Scientist: A tryptophan on one of the target's loops stands out at this site. The protein is an RNA pyrophosphohydrolase from Streptomyces, and the binder is a 77-residue minibinder.

The target sequence is: MTGTWLPPGEYIKTIAQATSYACLYFTDTAGRPVQLRATRAVETWQWPGGNMDPGESPWECAVRECREETGMAFEGEPRLLGAHFIRHQGEAWPANHIGFIFDGGTLTDEQIASFVLDPAEHTEVQVHSLEEWRAIMAPVNFGRLREIDAARRAGTVSYLER

The starting binder is: MRRKYSEEEVAALRRRAREALRAAIRRVAESEDMSLEELQFDLLGGPEPYPEGPEAFVEMVEDMPAEVLERLLERVE

Predicted starting complex, target first:
Amino acid sequence: MTGTWLPPGEYIKTIAQATSYACLYFTDTAGRPVQLRATRAVETWQWPGGNMDPGESPWECAVRECREETGMAFEGEPRLLGAHFIRHQGEAWPANHIGFIFDGGTLTDEQIASFVLDPAEHTEVQVHSLEEWRAIMAPVNFGRLREIDAARRAGTVSYLER
Amino acid sequence: MRRKYSEEEVAALRRRAREALRAAIRRVAESEDMSLEELQFDLLGGPEPYPEGPEAFVEMVEDMPAEVLERLLERVE
């Protein structure tokens, strides 16, 4: 074999790099999606989650971000609902970005009311039916919500690029 | 509590948002402090693909629901 061998530290520089996020998708006991209102972004509604720290797995990130953003210590097991690929876009984010969307299951009204939000990240929590969310979310973002909810109902995993 | 908007009210919000976003884009183009991509990142968040250029960015306003238009106006007006 006559290939160009590189030490691992040099080889890694020749292959694709990506950043990642992880989150938990929750509904209430009536199956209505629970979302947090972003403090800054105009695309308003988000699932508890965020960017992975160095050395974290996606699951560790999802649980950590859930605790930071809602105050809740999630006790469940990792169950993936979707993987979300976001293509690199210019200098603003010079890396591809990969999301891991896990099943948070259902929350009671009391659990949702007990959320302690970080106001630097989120200003409120809201719970709406899918039809109500469709009316207030941009179509691309609602499409993603609908896909993840359908994946949970079907017991499947969605691959998303939008 | 969020108020429902008539079609006329949404159209007025959209016209305001379009003009305000154009003005913000012009300010950024005249400044050394922020690029168009940085404005897009600040307003839209995340690393999702941004519209290519100022005109495509303004055209996003056409798909925004009233709540998003209001938030955009709060940021750029």
């Amino acid at each position: 074999m006559t290939g160009t061998w590189l030490p691992p530290g040099e080889y890694i520089k020749t292959i694709a790099q990506a950043t990642s996020y992880a989150c938990l998708y929750f509904t209430d006991t009536a199956g209505r999606p629970v979302q947090l209102r972003a403090t800054r972004a105009v695309e308003t509604w988000q699932w508890p989650g965020g960017n992975m720290d160095p050395g974290e797995s996606p699951w560790e990130c999802a649980v950590r971000e859930c605790r930071e953003e809602t105050g809740m210590a999630f006790e469940g097991e990792p169950r993936l609902l979707g993987a979300h690929f976001i293509r690199h876009q210019g200098e603003a984010w010079p890396a591809n970005h990969i999301g891991f969307i896990f099943d948070g299951g259902t929350l009671t009204d009391e659990q949702i009311a007990s959320f302690v939000l970080d106001p630097a990240e989120h200003t409120e929590v809201q719970v709406h039916s899918l039809e109500e969310w469709r009316a207030i979310m941009a179509p691309v973002n609602f499409g993603r919500l609908r896909e993840i909810d359908a994946a949970r109902r079907a017991g499947t995993v969605s691959y998303l690029e939008r | 509590m969020r108020r429902k908007y008539s079609e006329e009210e949404v159209a007025a919000l959209r016209r305001r948002a379009r003009e305000a976003l154009r003005a913000a884009i012009r300010r950024v183009a005249e400044s050394e402090d922020m690029s168009l991509e940085e404005l897009q990142f600040d307003l839209l968040g995340g690393p999702e693909p941004y519209p290519e250029g100022p005109e495509a960015f303004v055209e996003m306003v056409e798909d925004m629901p009233a709540e998003v238009l209001e938030r955009l106006l709060e940021r750029v007006e």

Colleague: That tryptophan is the target's Trp93. Every structure and outcome here is a computer prediction, not a measurement.

Scientist: What happens with lysine in place of the binder's Glu37 and glutamine in place of its Arg75?

Colleague: The variant comes out behind the start in the prediction, with no reliable placement. Glu37 hydrogen-bonds to the backbone of the target's Glu91 and Ala92, and Arg75 to that of the target's Arg40. Losing either could matter.

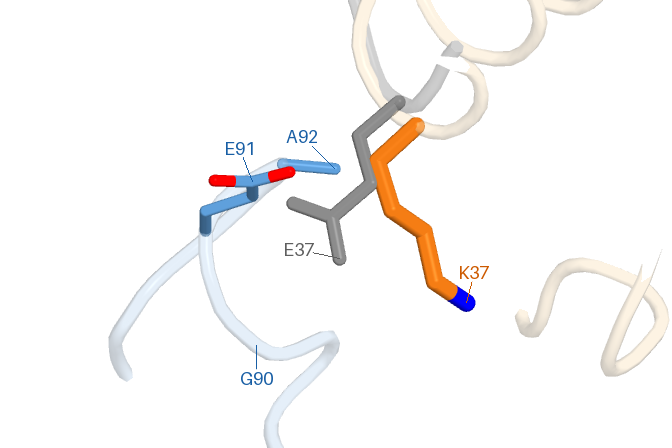
Lysine in place of Glu37 near the target's Gly90, Glu91 and Ala92, with the old side chain gray, the new one orange and target residues blue. These views use one predicted model apiece and draw its polar contacts as dashes; only those that persist from model to model count as bonds in the text.

Scientist: And tryptophan in place of Arg71, in the binder's fourth helix?

Colleague: Predicted affinity falls sharply, and the pose becomes uncertain. Arg71 hydrogen-bonds to the backbone of the target's Ala38, Thr39 and Ala41. A rigid indole probably cannot replace a guanidinium that reaches several carbonyls at once.

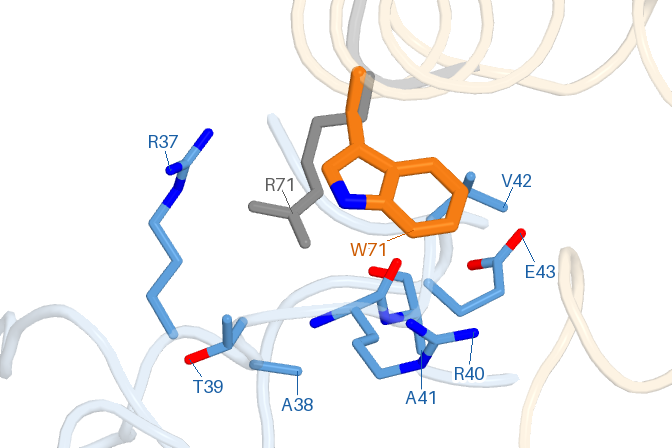
Tryptophan in place of Arg71, overlaid on the earlier pose by target residues Arg37 to Glu43.

Scientist: Take asparagine in place of Glu37, isoleucine in place of Glu48 and lysine in place of Arg71.

Colleague: Computed binding goes far down, leaving no dependable pose. Isoleucine cannot form Glu48's salt bridge with the target's Arg144, and lysine keeps Arg71's charge without its broad hydrogen-bonding head. Asparagine may contribute too.

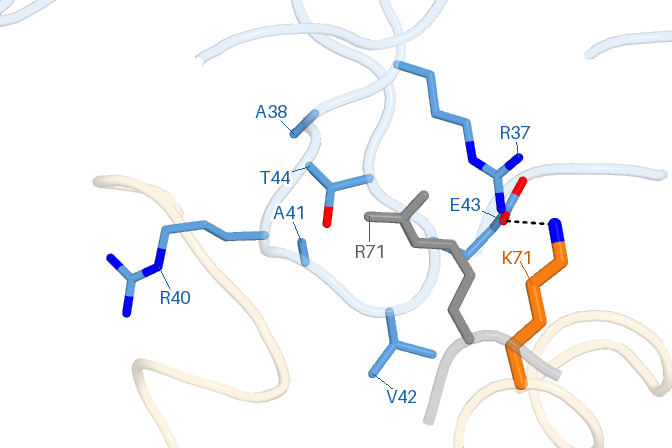
Lysine in place of Arg71 near the target's Arg37, Ala38 and Arg40 to Thr44.

Scientist: What about asparagine in place of Arg2, near the binder's N-terminus?

Colleague: Predicted affinity holds about level. Arginine only grazes the target's Ile136 and asparagine only grazes its Gln126, so little seems at stake. We keep the starting design.

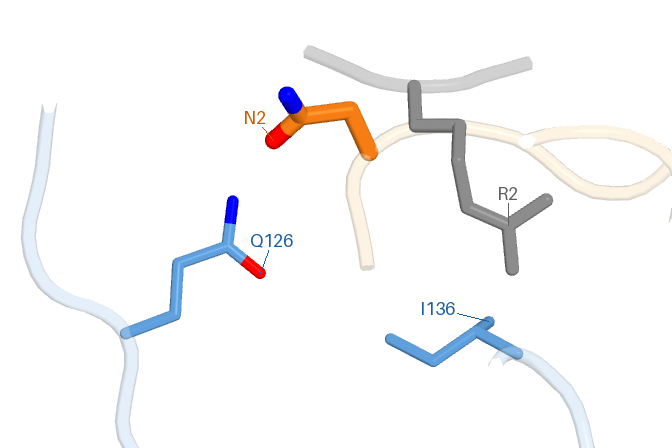
Asparagine in place of Arg2, with the target's Gln126 and Ile136.

Scientist: Suppose we put glycine in place of Arg2, aspartate in place of Glu37 and phenylalanine in place of Leu43.

Colleague: Computed binding hardly changes, so these are not kept. Gly2 has no lasting contact, and the shorter acid preserves the hydrogen bonds to the target's Glu91 and Ala92. Phe43 packs against the target's Val42 instead of bonding to its backbone, while the binder's Leu72 loses that valine. Gains and losses may cancel.

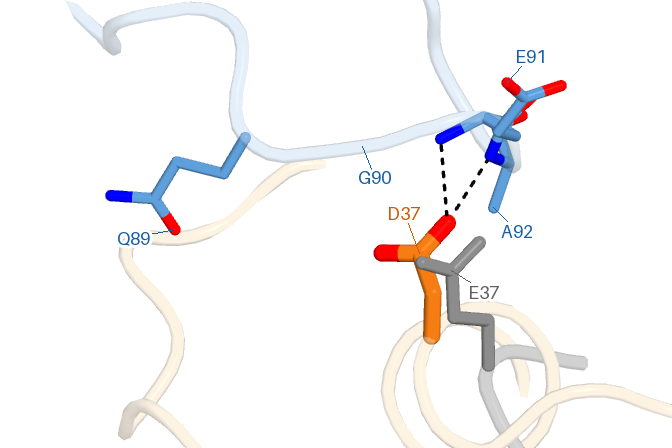
Aspartate in place of Glu37 beside target residues Gln89 to Ala92.

Scientist: How does glutamine in place of Leu44 fare, in the binder's second helix?

Colleague: It is predicted to bind more tightly and becomes the current lead. Both side chains merely brush the target, but the binder's Leu43 now packs against the target's Val42, and its Pro49 against the target's Ile86. The polar residue may help indirectly, by letting its neighbours settle.

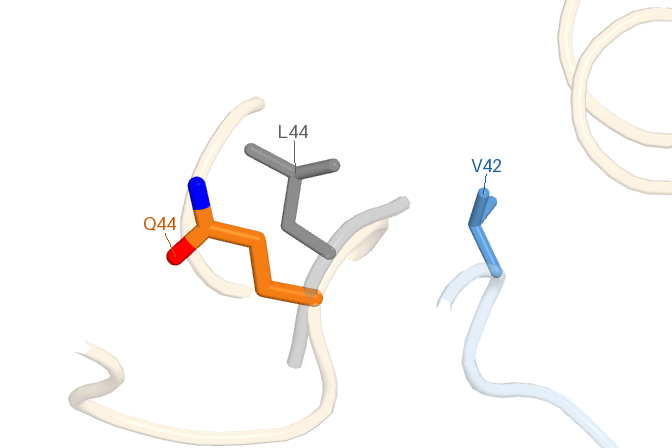
Glutamine in place of Leu44 near the target's Val42.

Scientist: On that lead, what of phenylalanine in place of Tyr50 and glutamine in place of Asp63?

Colleague: The modelled interaction gets weaker. The binder loses a hydroxyl and a charge, yet position 50 still skims the target's Gln89 and position 63 still rests on its Pro139. The contacts don't explain the drop.

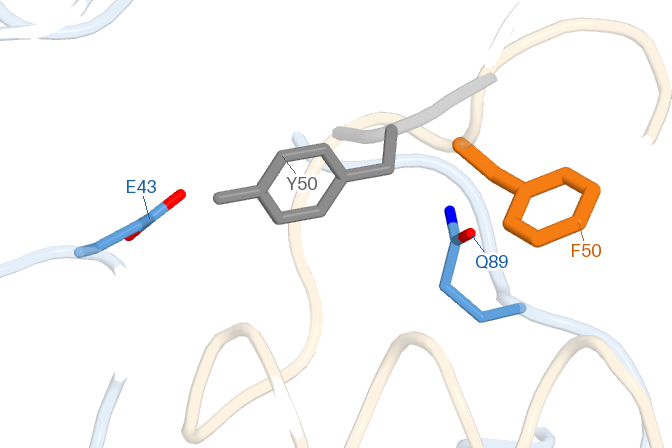
Phenylalanine in place of Tyr50, with the target's Glu43 and Gln89.

Scientist: And leucine in place of Glu67, in the fourth helix?

Colleague: That variant comes out far behind in the prediction, without a trustworthy pose. Glu67 forms a salt bridge with the target's Arg37. Leucine probably leaves that positive charge without a partner, close to the binder's own Arg71.

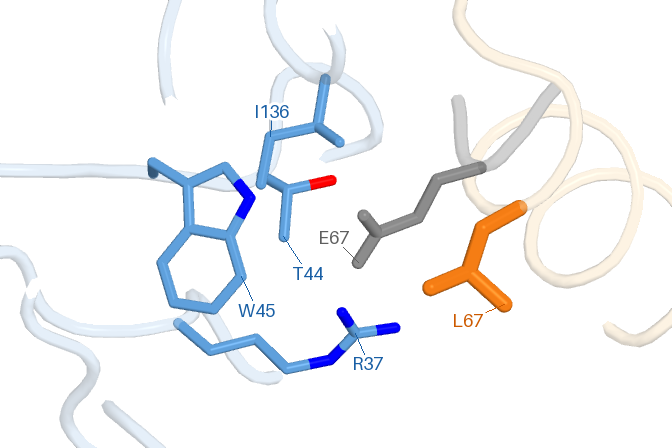
Leucine in place of Glu67, overlaid on the earlier pose with the target's Arg37, Thr44, Trp45 and Ile136.

Scientist: In the binder's central loop, consider leucine in place of Pro47 and valine in place of Tyr50.

Colleague: Predicted affinity falls. Proline lies against the target's Trp93 and His97, whereas leucine makes only glancing contacts, and valine loses tyrosine's light touch on the target's Gln89. Either edit could be responsible.

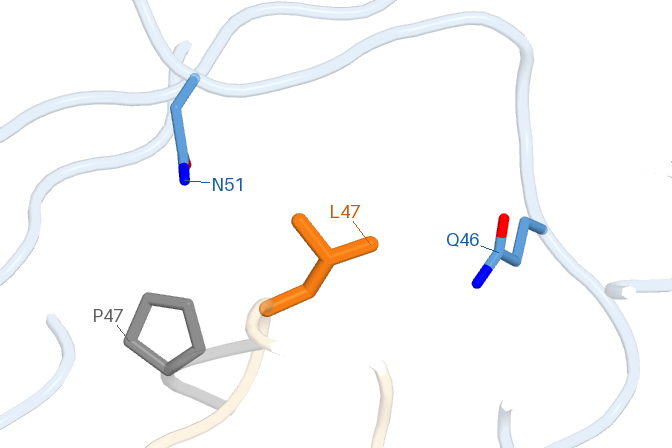
Leucine in place of Pro47 near the target's Gln46 and Asn51, with the old binder laid onto the new pose.

Scientist: What about tyrosine in place of Glu37, methionine in place of Glu67 and isoleucine in place of Val68?

Colleague: The modelled interaction gets much weaker, and no pose is convincing. Glu37's backbone bonds to the target and Val68's packing on the target's Val42 are both at risk. Methionine also cannot pair with the target's Arg37, which fits the leucine result.

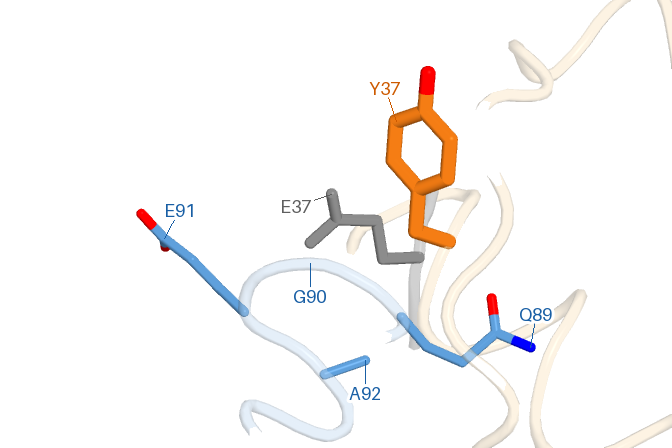
Tyrosine in place of Glu37, overlaid on the earlier pose by target residues Gln89 to Ala92.

Scientist: Then isoleucine in place of Pro47, with isoleucine in place of Leu72?

Colleague: It comes out about even in the prediction, so the current lead stays. Ile72 still packs against the target's Val42. Ile47 gives up proline's fit against the target's Trp93 and His97, so losing that packing need not be costly.

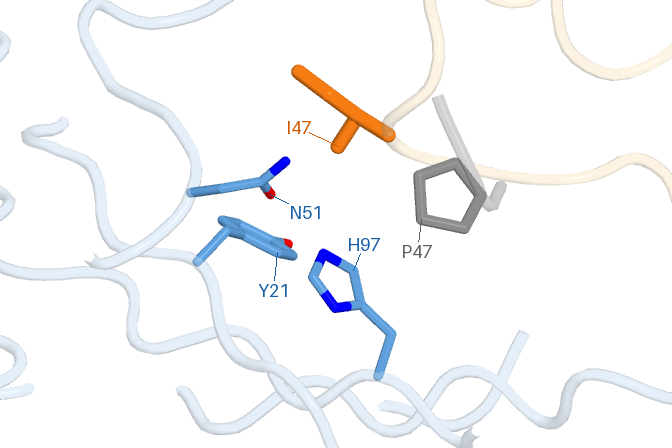
Isoleucine in place of Pro47 near the target's Tyr21, Asn51 and His97, with the old binder laid onto the new pose.

Scientist: How about arginine in place of Glu38 and glutamine in place of Asp63?

Colleague: Computed binding goes down. Arg38 loses glutamate's faint contact with the target's Ala92, while Gln63 stays on the target's Pro139. The binder's Glu37 also loses its bond to the target's Glu91, and its Asp42 a salt bridge with the target's Arg40. Gln63 appears in both this and an earlier decline, but never alone.

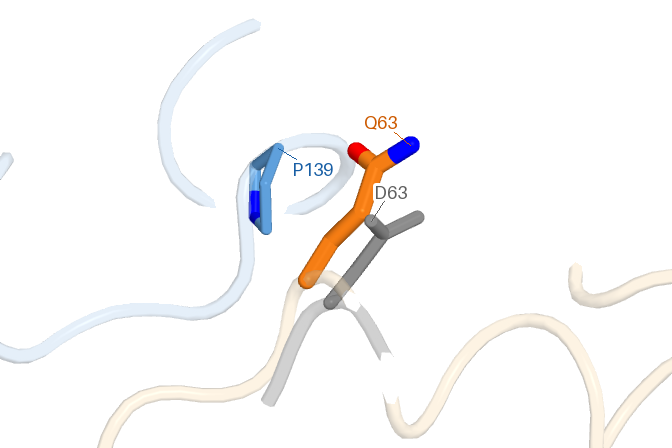
Glutamine in place of Asp63 beside the target's Pro139.

Scientist: Take asparagine in place of Arg2, leucine in place of Glu38 and tryptophan in place of Val68.

Colleague: Predicted affinity rises, and all three carry into the current lead. Leu38 packs against the target's Glu91 and Ala92. Trp68 keeps valine's contact with the target's Val42 and adds a hydrogen bond to its Glu43, as an indole can. Asn2 gives up a salt bridge that Arg2 makes with the target's Glu124 in the previous lead. Since it is neutral alone, the other two are likelier contributors.

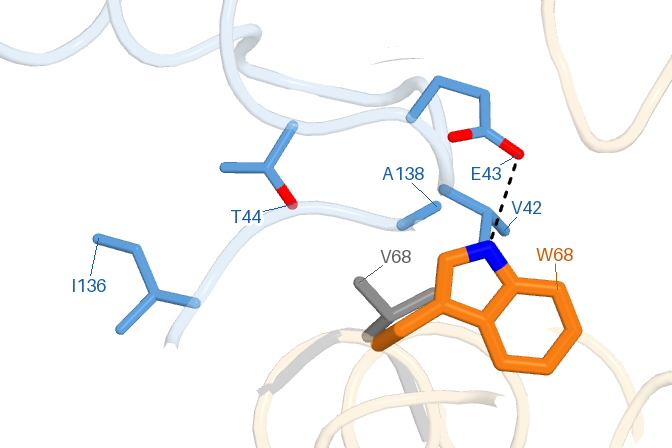
Tryptophan in place of Val68 among the target's Val42, Glu43, Thr44, Ile136 and Ala138.

Scientist: What follows from alanine in place of Asp63 and phenylalanine in place of Arg71?

Colleague: The variant is predicted to bind far more weakly, with its placement in doubt. Asp63 now hardly reaches the target's Pro139, whereas Arg71 bonds to the target backbone from Ala38 to Ala41. A phenyl ring offers no such bonds, making it the likelier cause.

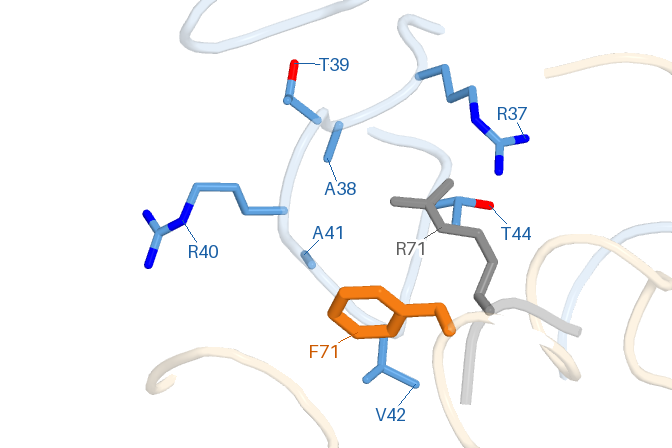
Phenylalanine in place of Arg71 near target residues Arg37 to Val42 and Thr44.

Scientist: And alanine in place of Pro47, lysine in place of Glu48 and serine in place of Pro49?

Colleague: Computed binding goes down steeply, and the pose is unresolved. Lysine puts a positive charge where glutamate pairs with the target's Arg144. Removing both prolines may also loosen a loop that meets the target's Trp93 and His97.

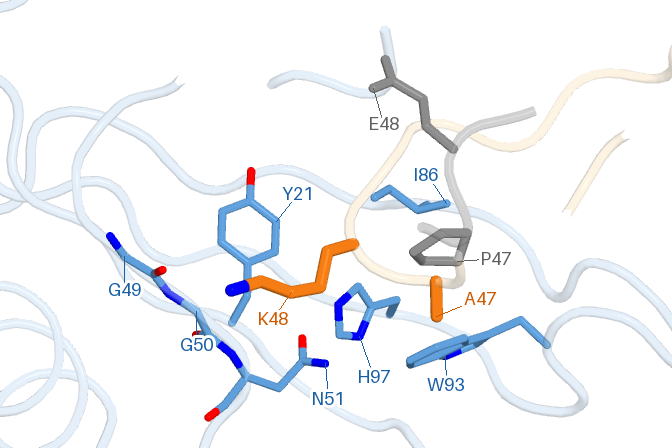
Lysine in place of Glu48 and alanine in place of Pro47, overlaid on the earlier pose with target residues including Ile86, Trp93 and His97.

Scientist: Consider histidine in place of Phe41, methionine in place of Leu43 and glycine in place of Glu48.

Colleague: Predicted affinity falls a long way, with no credible pose. Histidine is more polar than the ring that covers the target's Ala92 and Trp93, methionine may alter the fit at its Val42, and glycine cannot pair with its Arg144. These effects can't be separated.

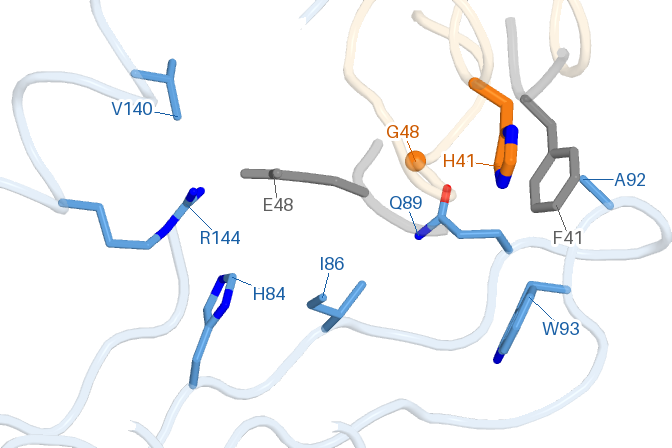
Histidine in place of Phe41 and glycine in place of Glu48, overlaid on the earlier pose with target residues including Ala92, Trp93 and Arg144.

Scientist: What about isoleucine in place of Val58 and alanine in place of Glu74?

Colleague: The modelled interaction gets stronger, making this the current lead. Neither position holds a contact with the target before or after, though the binder's Arg71 gains packing on the target's Thr44. Steadier helices are a possible reason, but the contacts don't establish one.

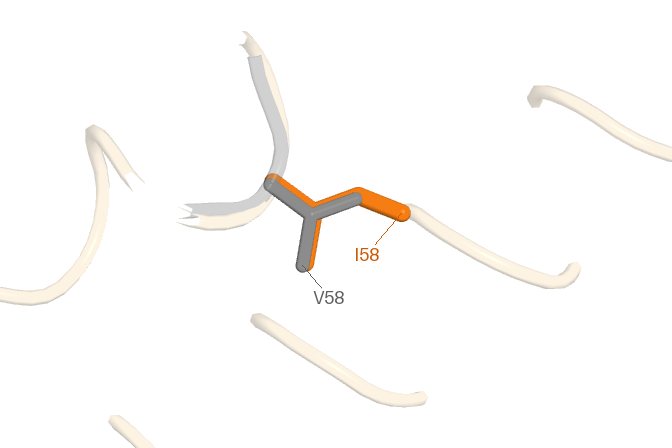
Isoleucine in place of Val58, with no target residue close enough to draw.

Scientist: And aspartate in place of Leu38?

Colleague: That comes out behind in the prediction. Leucine's packing on the target's Glu91 and Ala92 shrinks to a light touch on the alanine, and the binder's Ser35 loses its hydrogen bond to Glu91. A short acid probably suits that acidic spot poorly.

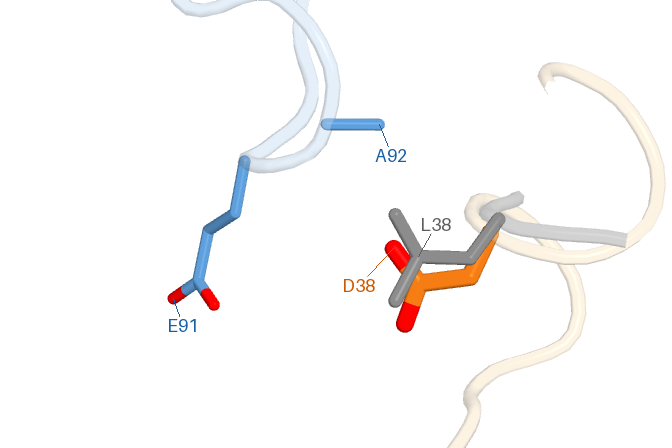
Aspartate in place of Leu38 beside the target's Glu91 and Ala92.

Scientist: How do isoleucine in place of Glu48 and threonine in place of Pro65 fare?

Colleague: The variant is predicted to bind much more weakly, and no pose can be trusted. Isoleucine cannot keep the salt bridge to the target's Arg144, and threonine replaces a ring nestled against the target's Ile136, Met137 and Ala138. Either could account for it.

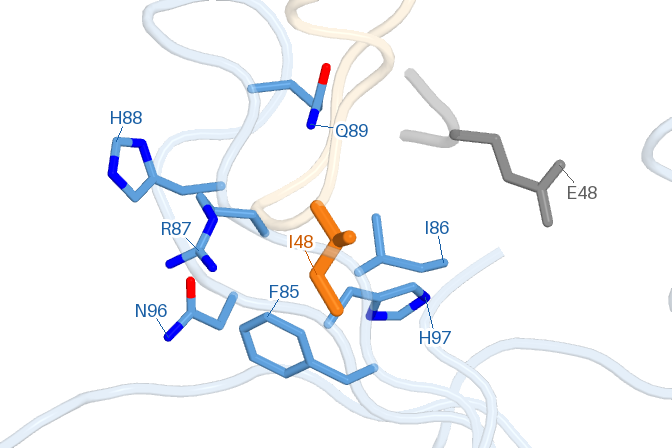
Isoleucine in place of Glu48, overlaid on the earlier pose with target residues Phe85 to Gln89, Asn96 and His97.

Scientist: Which design is best overall?

Colleague: The one carrying Asn2, Leu38, Gln44, Ile58, Trp68 and Ala74. It comes out far ahead of the start in the prediction, with a confidently modelled interface.

Its sequence is: MNRKYSEEEVAALRRRAREALRAAIRRVAESEDMSLELLQFDLQGGPEPYPEGPEAFIEMVEDMPAEWLERLLARVE

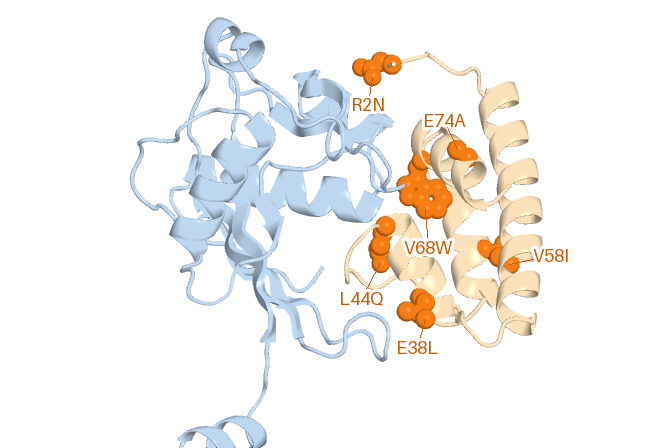
The whole final complex, with the target pale blue, the binder pale orange and side chains that differ from the start as orange spheres.

Scientist: So what does this target want from a binder?

Colleague: The predictions favor arginine at binder position 71, bonding to the target backbone around Ala38 and Ala41, and glutamate at 67, paired with the target's Arg37. Single edits support both. They also favor glutamate at 48 facing the target's Arg144, although it only ever changes alongside other residues.

Around those charges, they favor binder Leu38 and Phe41 against the target loop from Glu91 to Trp93, Leu43 and Trp68 against the target's Val42, and Pro65 against its Ile136 to Ala138, mostly on evidence from combined edits. Glutamine does better than leucine at the binder's peripheral position 44. On these predictions, avoid aromatic rings at 71, aspartate at 38, and stripping the acid from 48 or 67.